A minibinder on the helical surface of an Acb2/Tad1 hairpin protein

The surface covered by this binder is a helical stretch where acidic side chains surround a tryptophan and a leucine, with basic residues at one end. It belongs to an Acb2/Tad1 hairpin domain-containing protein from Microbacteriaceae. All structures here are modelled, and the effects on binding are estimates that no experiment has tested.

Target sequence: MAQNNETRFLTAQDGGKPTEEQLEAQRKIRDAVAEAGWLLEDLVAPSREQSLALTKLEEALMWAGKAIFKP

Starting binder, 85 residues: DEYDRRRALLRESHLLVKAARAHGLESDPEVARQKAEMLSARLAHIRAFYAQGGDMSHPEVRRRLAEFAGALERFKRLVLSRIAQ

Predicted structure:
């Protein structure tokens, strides 16, 4: 059985561009996370716990991006 | 356009709170009062926005945004006045 040479060198870029729906979802989620981060900074005094909460928000955004663009 | 204006207002309100803090203005009673009013209006708008699925055409979302914008403008004028002395 011969390998399909057209597919063996495809990159993630070649496998699919983001749809407009995926890009809109990413934008909305990024904006919501930013709003939450601004609330944390505006309502909660600086502290180790506040910094950790901000870090967790950044991590949530990263994972949301992975979930949105999952093949 | 209303969504982009909303985002700009939210960002500006955050930057003004940071500026007031950096200039030591948060201990000023009038600054503290107007900050609280502005943050309350911001939260009310955010609550309405997400309760309506992010629909910027919804009357309640637009009304709460206008109220927030007004509170933000008053807070901004106060903070800039105190920075200028």
């Amino acid at each position: 059985m011969a390998q399909n040479n057209e597919t063996r060198f495809l990159t993630a870029q070649d496998g699919g561009k983001p749809t407009e729906e995926q890009l809109e979802a990413q934008r909305k989620i990024r904006d919501a996370v930013a709003e939450a981060g601004w609330l944390l900074e505006d309502l909660v005094a600086p502290s180790r716990e506040q910094s950790l909460a901000l870090t967790k928000l950044e991590e949530a955004l990263m994972w949301a991006g992975k979930a949105i663009f999952k093949p | 356009d209303e969504y982009d204006r909303r985002r700009a207002l939210l960002r500006e309100s955050h930057l003004l709170v940071k500026a007031a803090r950096a200039h030591g203005l948060e201990s000023d009673p009038e600054v503290a009062r107007q900050k609280a009013e502005m943050l309350s209006a911001r939260l009310a708008h955010i609550r309405a926005f997400y309760a309506q699925g992010g629909d910027m055409s919804h009357p309640e979302v637009r009304r709460r945004l206008a109220e927030f914008a007004g509170a933000l403008e008053r807070f901004k004028r106060l903070v800039l006045s105190r920075i200028a002395q």

The binder's first helix runs along the site, from Y3 beside target R27 and D31 to R21 beside target E41. Its second helix meets target E35, L39 and D42. Each variant is made from the best design so far, initially the starting binder.

(1) H14L with K35R versus the starting binder: predicted to be far weaker. H14, on the first helix, rests against target W38 and hydrogen-bonds to E41 and D42, whereas binder K35, on the second, only grazes D42. The variant has no reliable placement on the target. Leucine cannot make the histidine's hydrogen bonds, a plausible cause, although the two changes are not separated. Both are dropped.

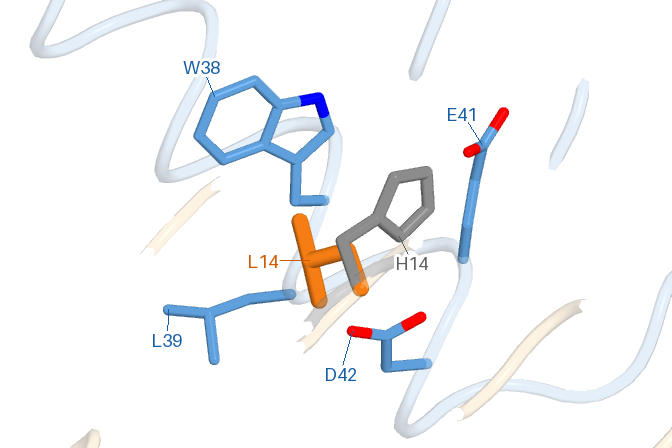
H14L laid onto the earlier pose near target W38, L39, E41 and D42, with the old side chain gray, the new one orange and target residues blue. Dashes in these pictures mark polar contacts in a single prediction; some don't hold up in repeat predictions, and the text doesn't count them.

(2) The Y3W and R42K changes seem to hurt predicted binding badly, and neither is kept. Binder Y3 lies against target R27 and hydrogen-bonds to D31, while binder R42 forms a salt bridge with target D42. Both replacements preserve the side chain's general class but alter its shape and hydrogen-bonding geometry. No dependable complex emerges to show which contact suffers.

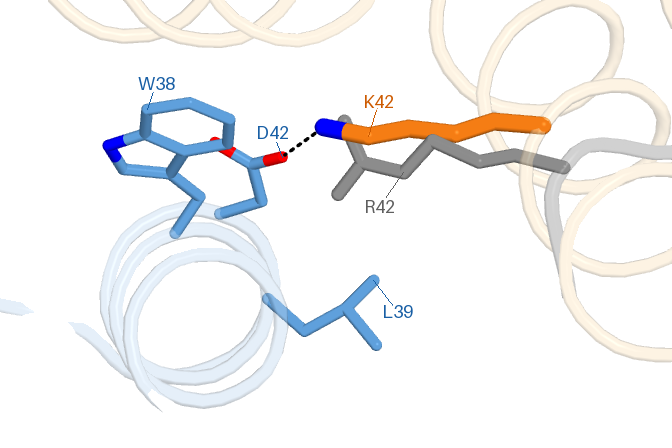
R42K beside target W38, L39 and D42.

(3) With R11I, the binder is expected to grip the target worse, so R11 stays. The long arginine lies against the ring of target W38. A shorter, branched isoleucine may cover that ring poorly, but the variant's binding mode is too uncertain to confirm this.

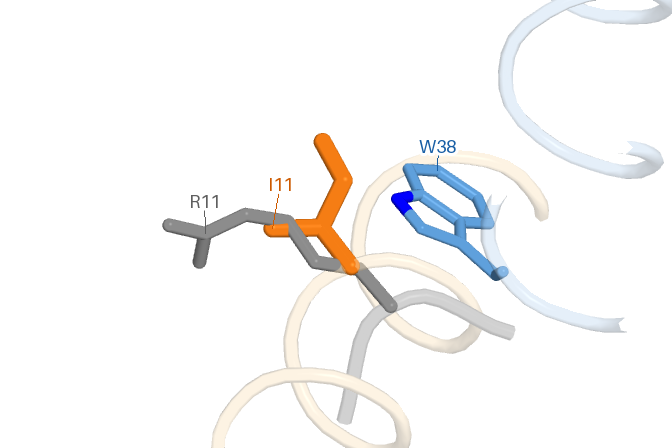
R11I beside target W38.

(4) The computed outcome of L10R with L43M is a loss of engagement. Binder R10 keeps the leucine's contacts with target E35 and W38 and adds salt bridges to D31 and E35, while binder M43 still meets target L39. However, binder Y3 loses its hold on target R27 and D31, which may outweigh the new charge pairs. The changes are discarded.

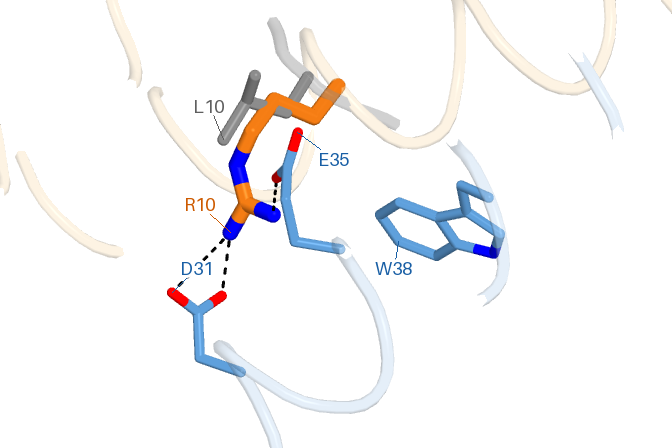
L10R among target D31, E35 and W38.

(5) Variant Y3W has lower predicted affinity than the best design so far and is set aside. Tryptophan lacks the hydroxyl that tyrosine can offer target D31, and the enlarged ring may fit poorly by R27; its placement is unresolved. The loss is smaller than in variant 2, suggesting that R42K adds harm there.

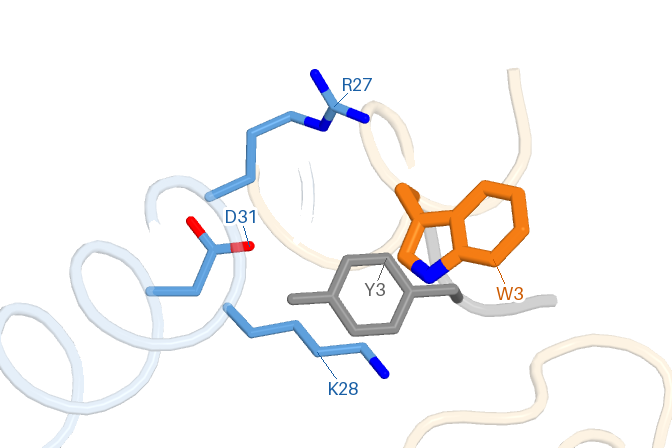
Y3W near target R27, K28 and D31.

(6) Modelled engagement by the R11Y variant persists about unchanged. Tyrosine takes over the arginine's contact with target W38. Taken with R11I, this suggests that the tryptophan accepts an extended partner with a flat group, charged or not. Without a gain, R11 is retained.

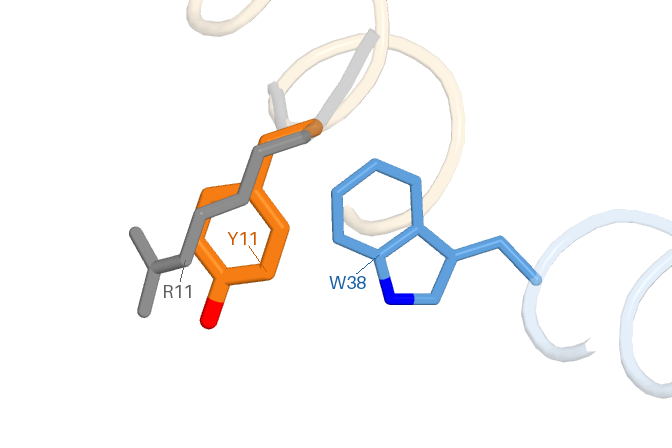
R11Y beside target W38.

(7) L10S with I46Y versus the best design so far: predicted to be stronger. The small serine keeps contact with target W38 but gives up the leucine's packing against E35. On the second helix, tyrosine lies against target E35 and L39, which isoleucine scarcely reaches. Bulk thus shifts between the helices, perhaps fitting the surface better. Both changes are carried forward.

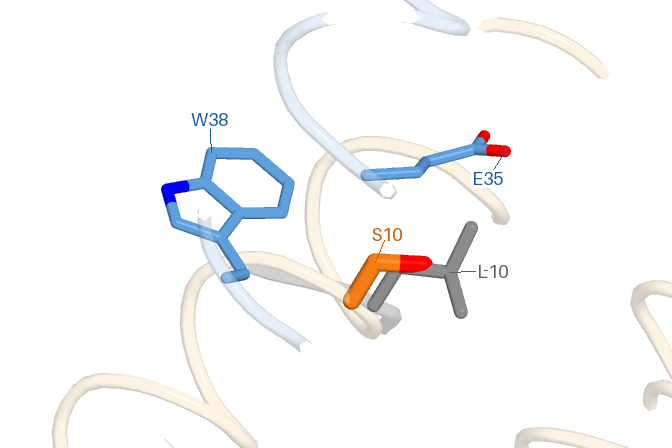
L10S beside target E35 and W38.

(8) The K35Q change seems to do little to predicted binding and is not kept. The lysine only brushes target D42, and glutamine makes no lasting contact, so there is apparently little to lose. A new contact between binder R21 and target D42 brings no evident benefit.

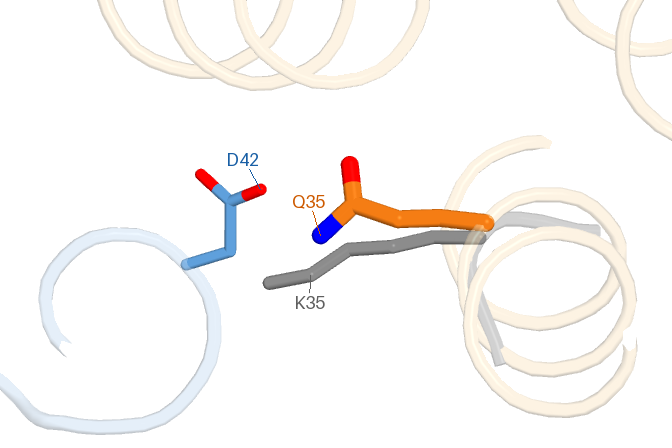
K35Q near target D42.

(9) With V17I and Y46E, the binder is predicted to grip worse, and both are dropped. Binder I17 touches target D42 just as valine does. Binder E46, however, replaces aromatic packing against target E35 and L39 with a negative charge close to E35. Repulsion and lost packing are likely causes, though V17I is not tested alone.

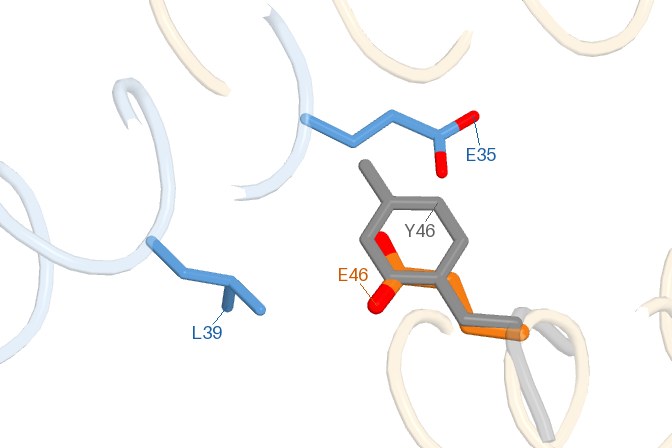
Y46E beside target E35 and L39.

(10) The predicted outcome of Y3F with S10M is a large loss, and neither is adopted. Phenylalanine removes the hydroxyl that bonds to target D31, and methionine restores bulk beside target W38. Either could disturb the fit, and no trustworthy arrangement of the complex is available to distinguish them.

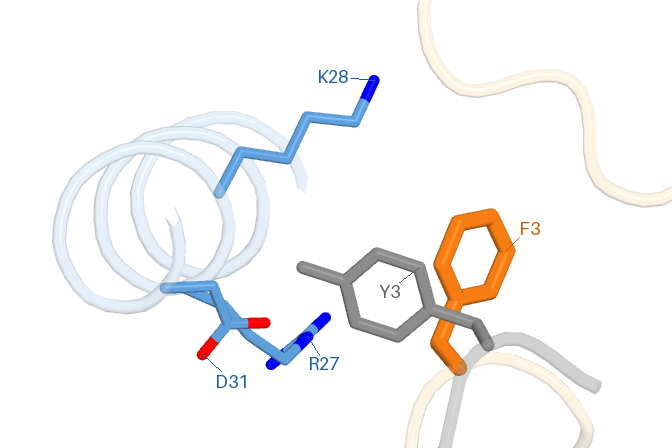
Y3F near target R27, K28 and D31.

(11) Variant Y46I has decreased computed affinity, so Y46 stays for now. The restored isoleucine hardly reaches target E35 and L39. Binder Y3 also loses its hydrogen bond to target D31, and binder Y50 its packing against E35. Because S10 remains, this reversal indicates that the tyrosine contributes to the gain in variant 7.

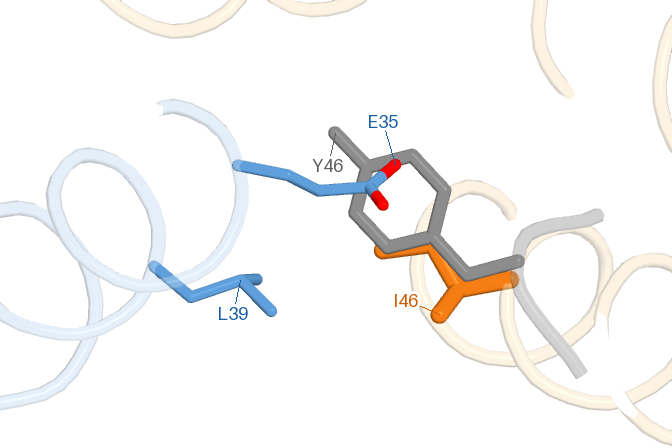
Y46I beside target E35 and L39.

(12) Predicted engagement by the variant with Y3F and Y50L wanes. Binder F3 rests against target R27 and D31 without the hydrogen bond. Binder L50 gives up the tyrosine's packing against target A32 and E35 and its hydrogen bond to E35. New contacts, including a salt bridge from binder R6 to target D31, apparently fail to compensate. Both tyrosines stay.

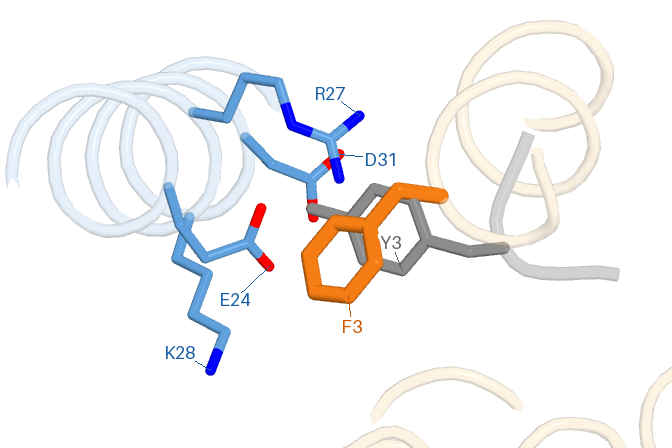
Y3F near target E24, R27, K28 and D31.

(13) H14V versus the best design so far: far weaker in the prediction, and not kept. Valine can neither hydrogen-bond to target E41 and D42 nor lay a ring against W38, and the binder finds no well-defined seat. This single change supports the inference from variant 1 that the histidine is an anchor.

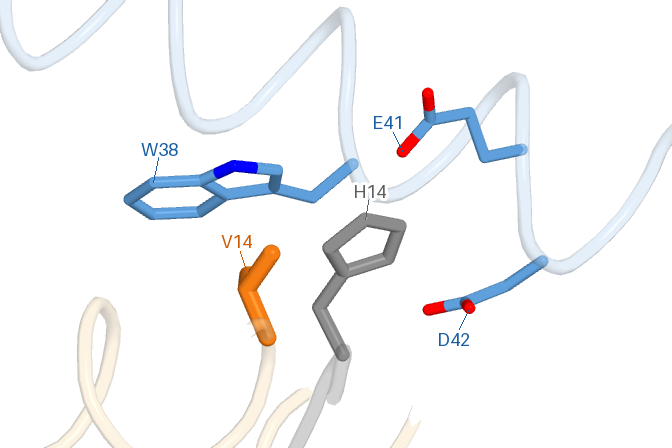
H14V among target W38, E41 and D42.

(14) The D4E change seems to do nothing appreciable to computed binding. Binder D4 lies at the edge of the interface, just within reach of target R27, and the longer glutamate forms no steady contact despite its complementary charge. D4 remains.

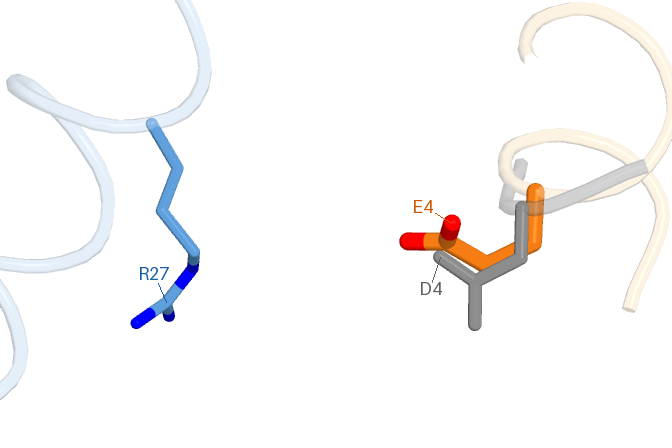
D4E near target R27.

(15) With R21M and R42E, the binder is expected to grip far worse. Methionine cannot replace the arginine's hydrogen bond to the backbone of target E41, and binder E42 puts an acid where a salt bridge to target D42 stood. Charge repulsion is plausible, but the docking is uncertain and the effects cannot be separated. Both are discarded.

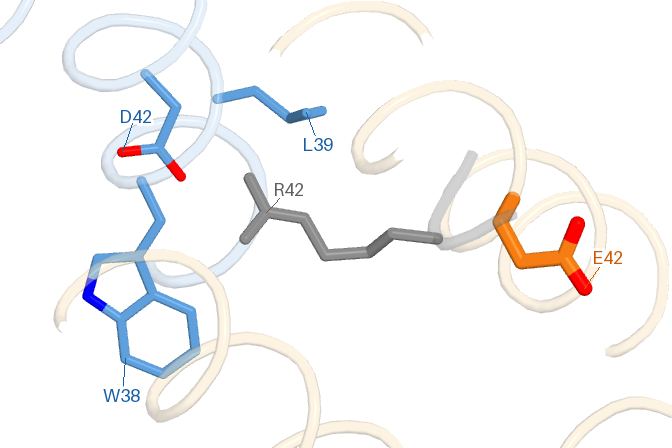
R42E laid onto the earlier pose, near target W38, L39 and D42.

(16) The modelled outcome of R7M with Y46I is an improvement, and both are carried forward. Binder M7 trades a salt bridge with target D31 for packing across D31, E35 and W38, while binder I46 keeps only the contact with target L39. This design differs from variant 11 solely by R7M, so methionine earns the credit. Its flexible, nonpolar chain probably suits the surface beside the tryptophan.

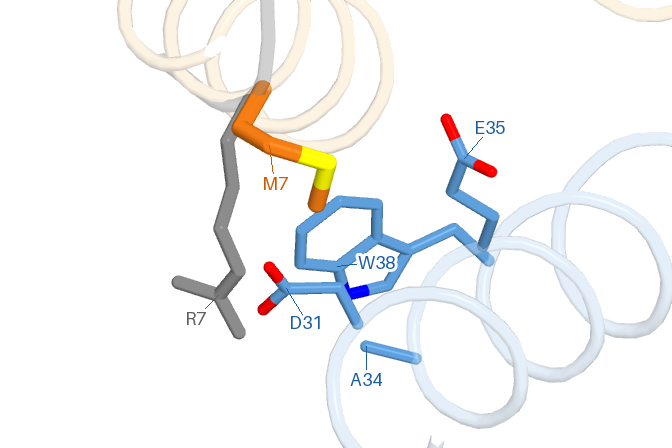
R7M among target D31, A34, E35 and W38.

(17) Variant R42L has increased predicted affinity and becomes the best design so far. The salt bridge to target D42 disappears, and leucine itself only skims target E35 and L39. Elsewhere, binder K35 gains a hydrogen bond to the backbone of target D42, binder L39 meets that same residue, and binder I46 meets target E35. Binder M7 and Y50 lose their contacts with E35. The benefit may be indirect, with the second helix settling differently beside a shorter side chain.

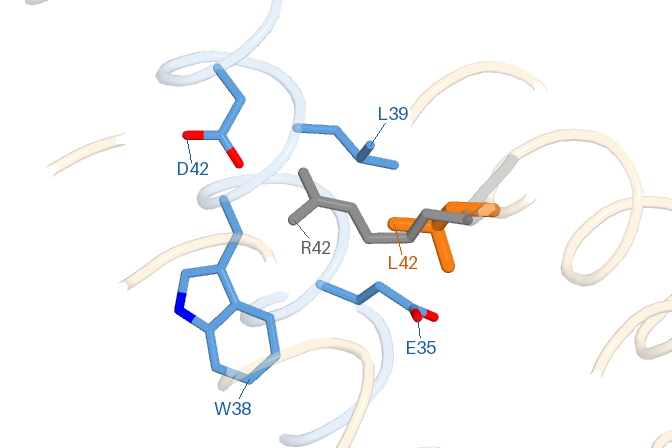
R42L near target E35, W38, L39 and D42.

(18) Computed engagement by the variant with Y3A and R6Y wanes sharply, and neither is kept. Alanine removes the ring and hydroxyl that meet target R27 and D31, while tyrosine cannot reproduce the arginine's salt bridge to target E35. The complex is poorly defined, and either loss could be responsible.

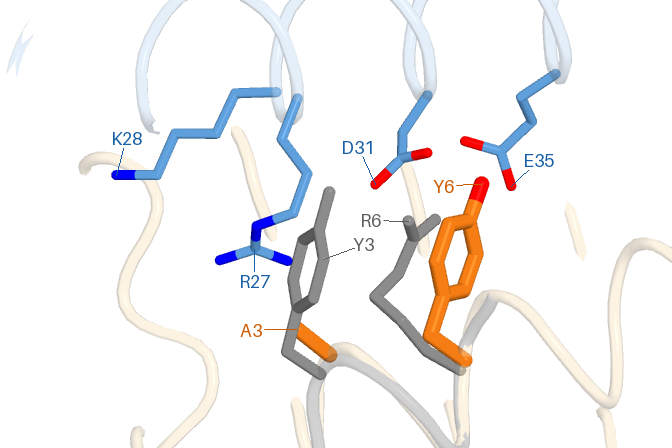
Y3A and R6Y laid onto the earlier pose, near target R27, K28, D31 and E35.

(19) Y3F with R11P versus the best design so far: predicted to be far weaker. Binder F3 leaves target R27 and D31 for K28. Proline still touches target W38, but binder M7 loses that contact, and binder H14 and K35 each lose an interaction with target D42. Proline may distort the first helix, compounding the missing hydroxyl. Both are dropped.

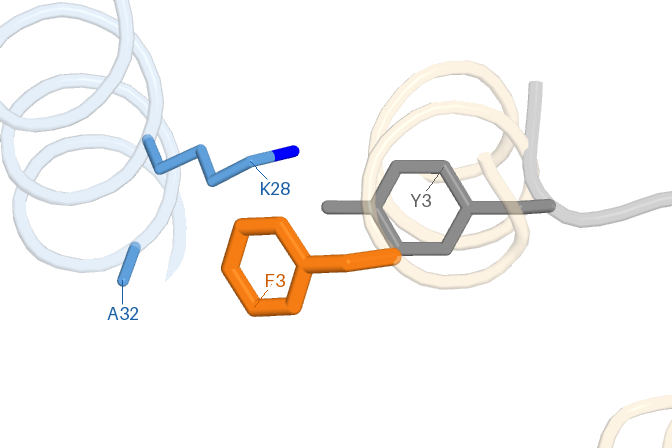
Y3F near target K28 and A32, with the old binder laid onto the new pose.

The best design overall is variant 17, predicted to bind far better than the start. It carries R7M, L10S and R42L, with position 46 back to isoleucine.

Final sequence: DEYDRRMALSRESHLLVKAARAHGLESDPEVARQKAEMLSALLAHIRAFYAQGGDMSHPEVRRRLAEFAGALERFKRLVLSRIAQ

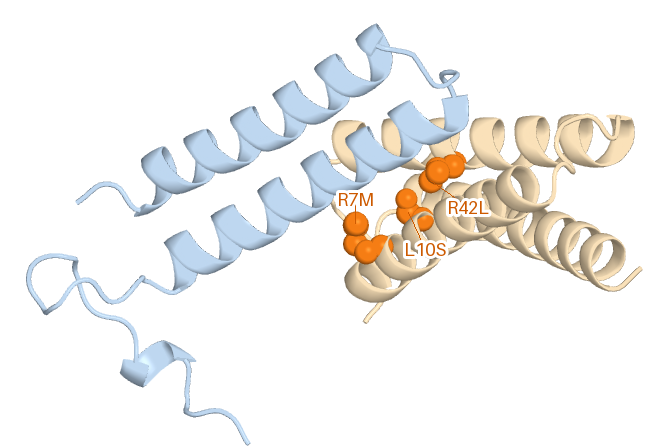
The final complex, with the target pale blue, the binder pale orange and side chains that differ from the start as orange spheres.

The predictions favor a first helix that hydrogen-bonds to the target's acids and surrounds its tryptophan. Binder Y3 supplies a ring and hydroxyl at target D31, and binder H14 bonds to E41 and D42. Around target W38, the preferred binder residues are methionine at 7, arginine or tyrosine at 11, and a small serine at 10, which in the final model also bonds to target E35. Binder R6 and R21 add polar contacts with target E35 and E41, though neither is changed alone.

On the second helix, the predictions favor nonpolar side chains: leucine at binder position 42, with binder L39, L43 and I46 covering the target from E35 to L43. Tyrosine at 46 helps alongside R7 but is untested with M7. The clearest things to avoid are aliphatic replacements for H14, tryptophan at 3 and isoleucine at 11. Paired changes also caution against removing the tyrosines at 3 and 50, placing long side chains at 10 or proline at 11, and presenting acids at 42 or 46 to this already acidic surface.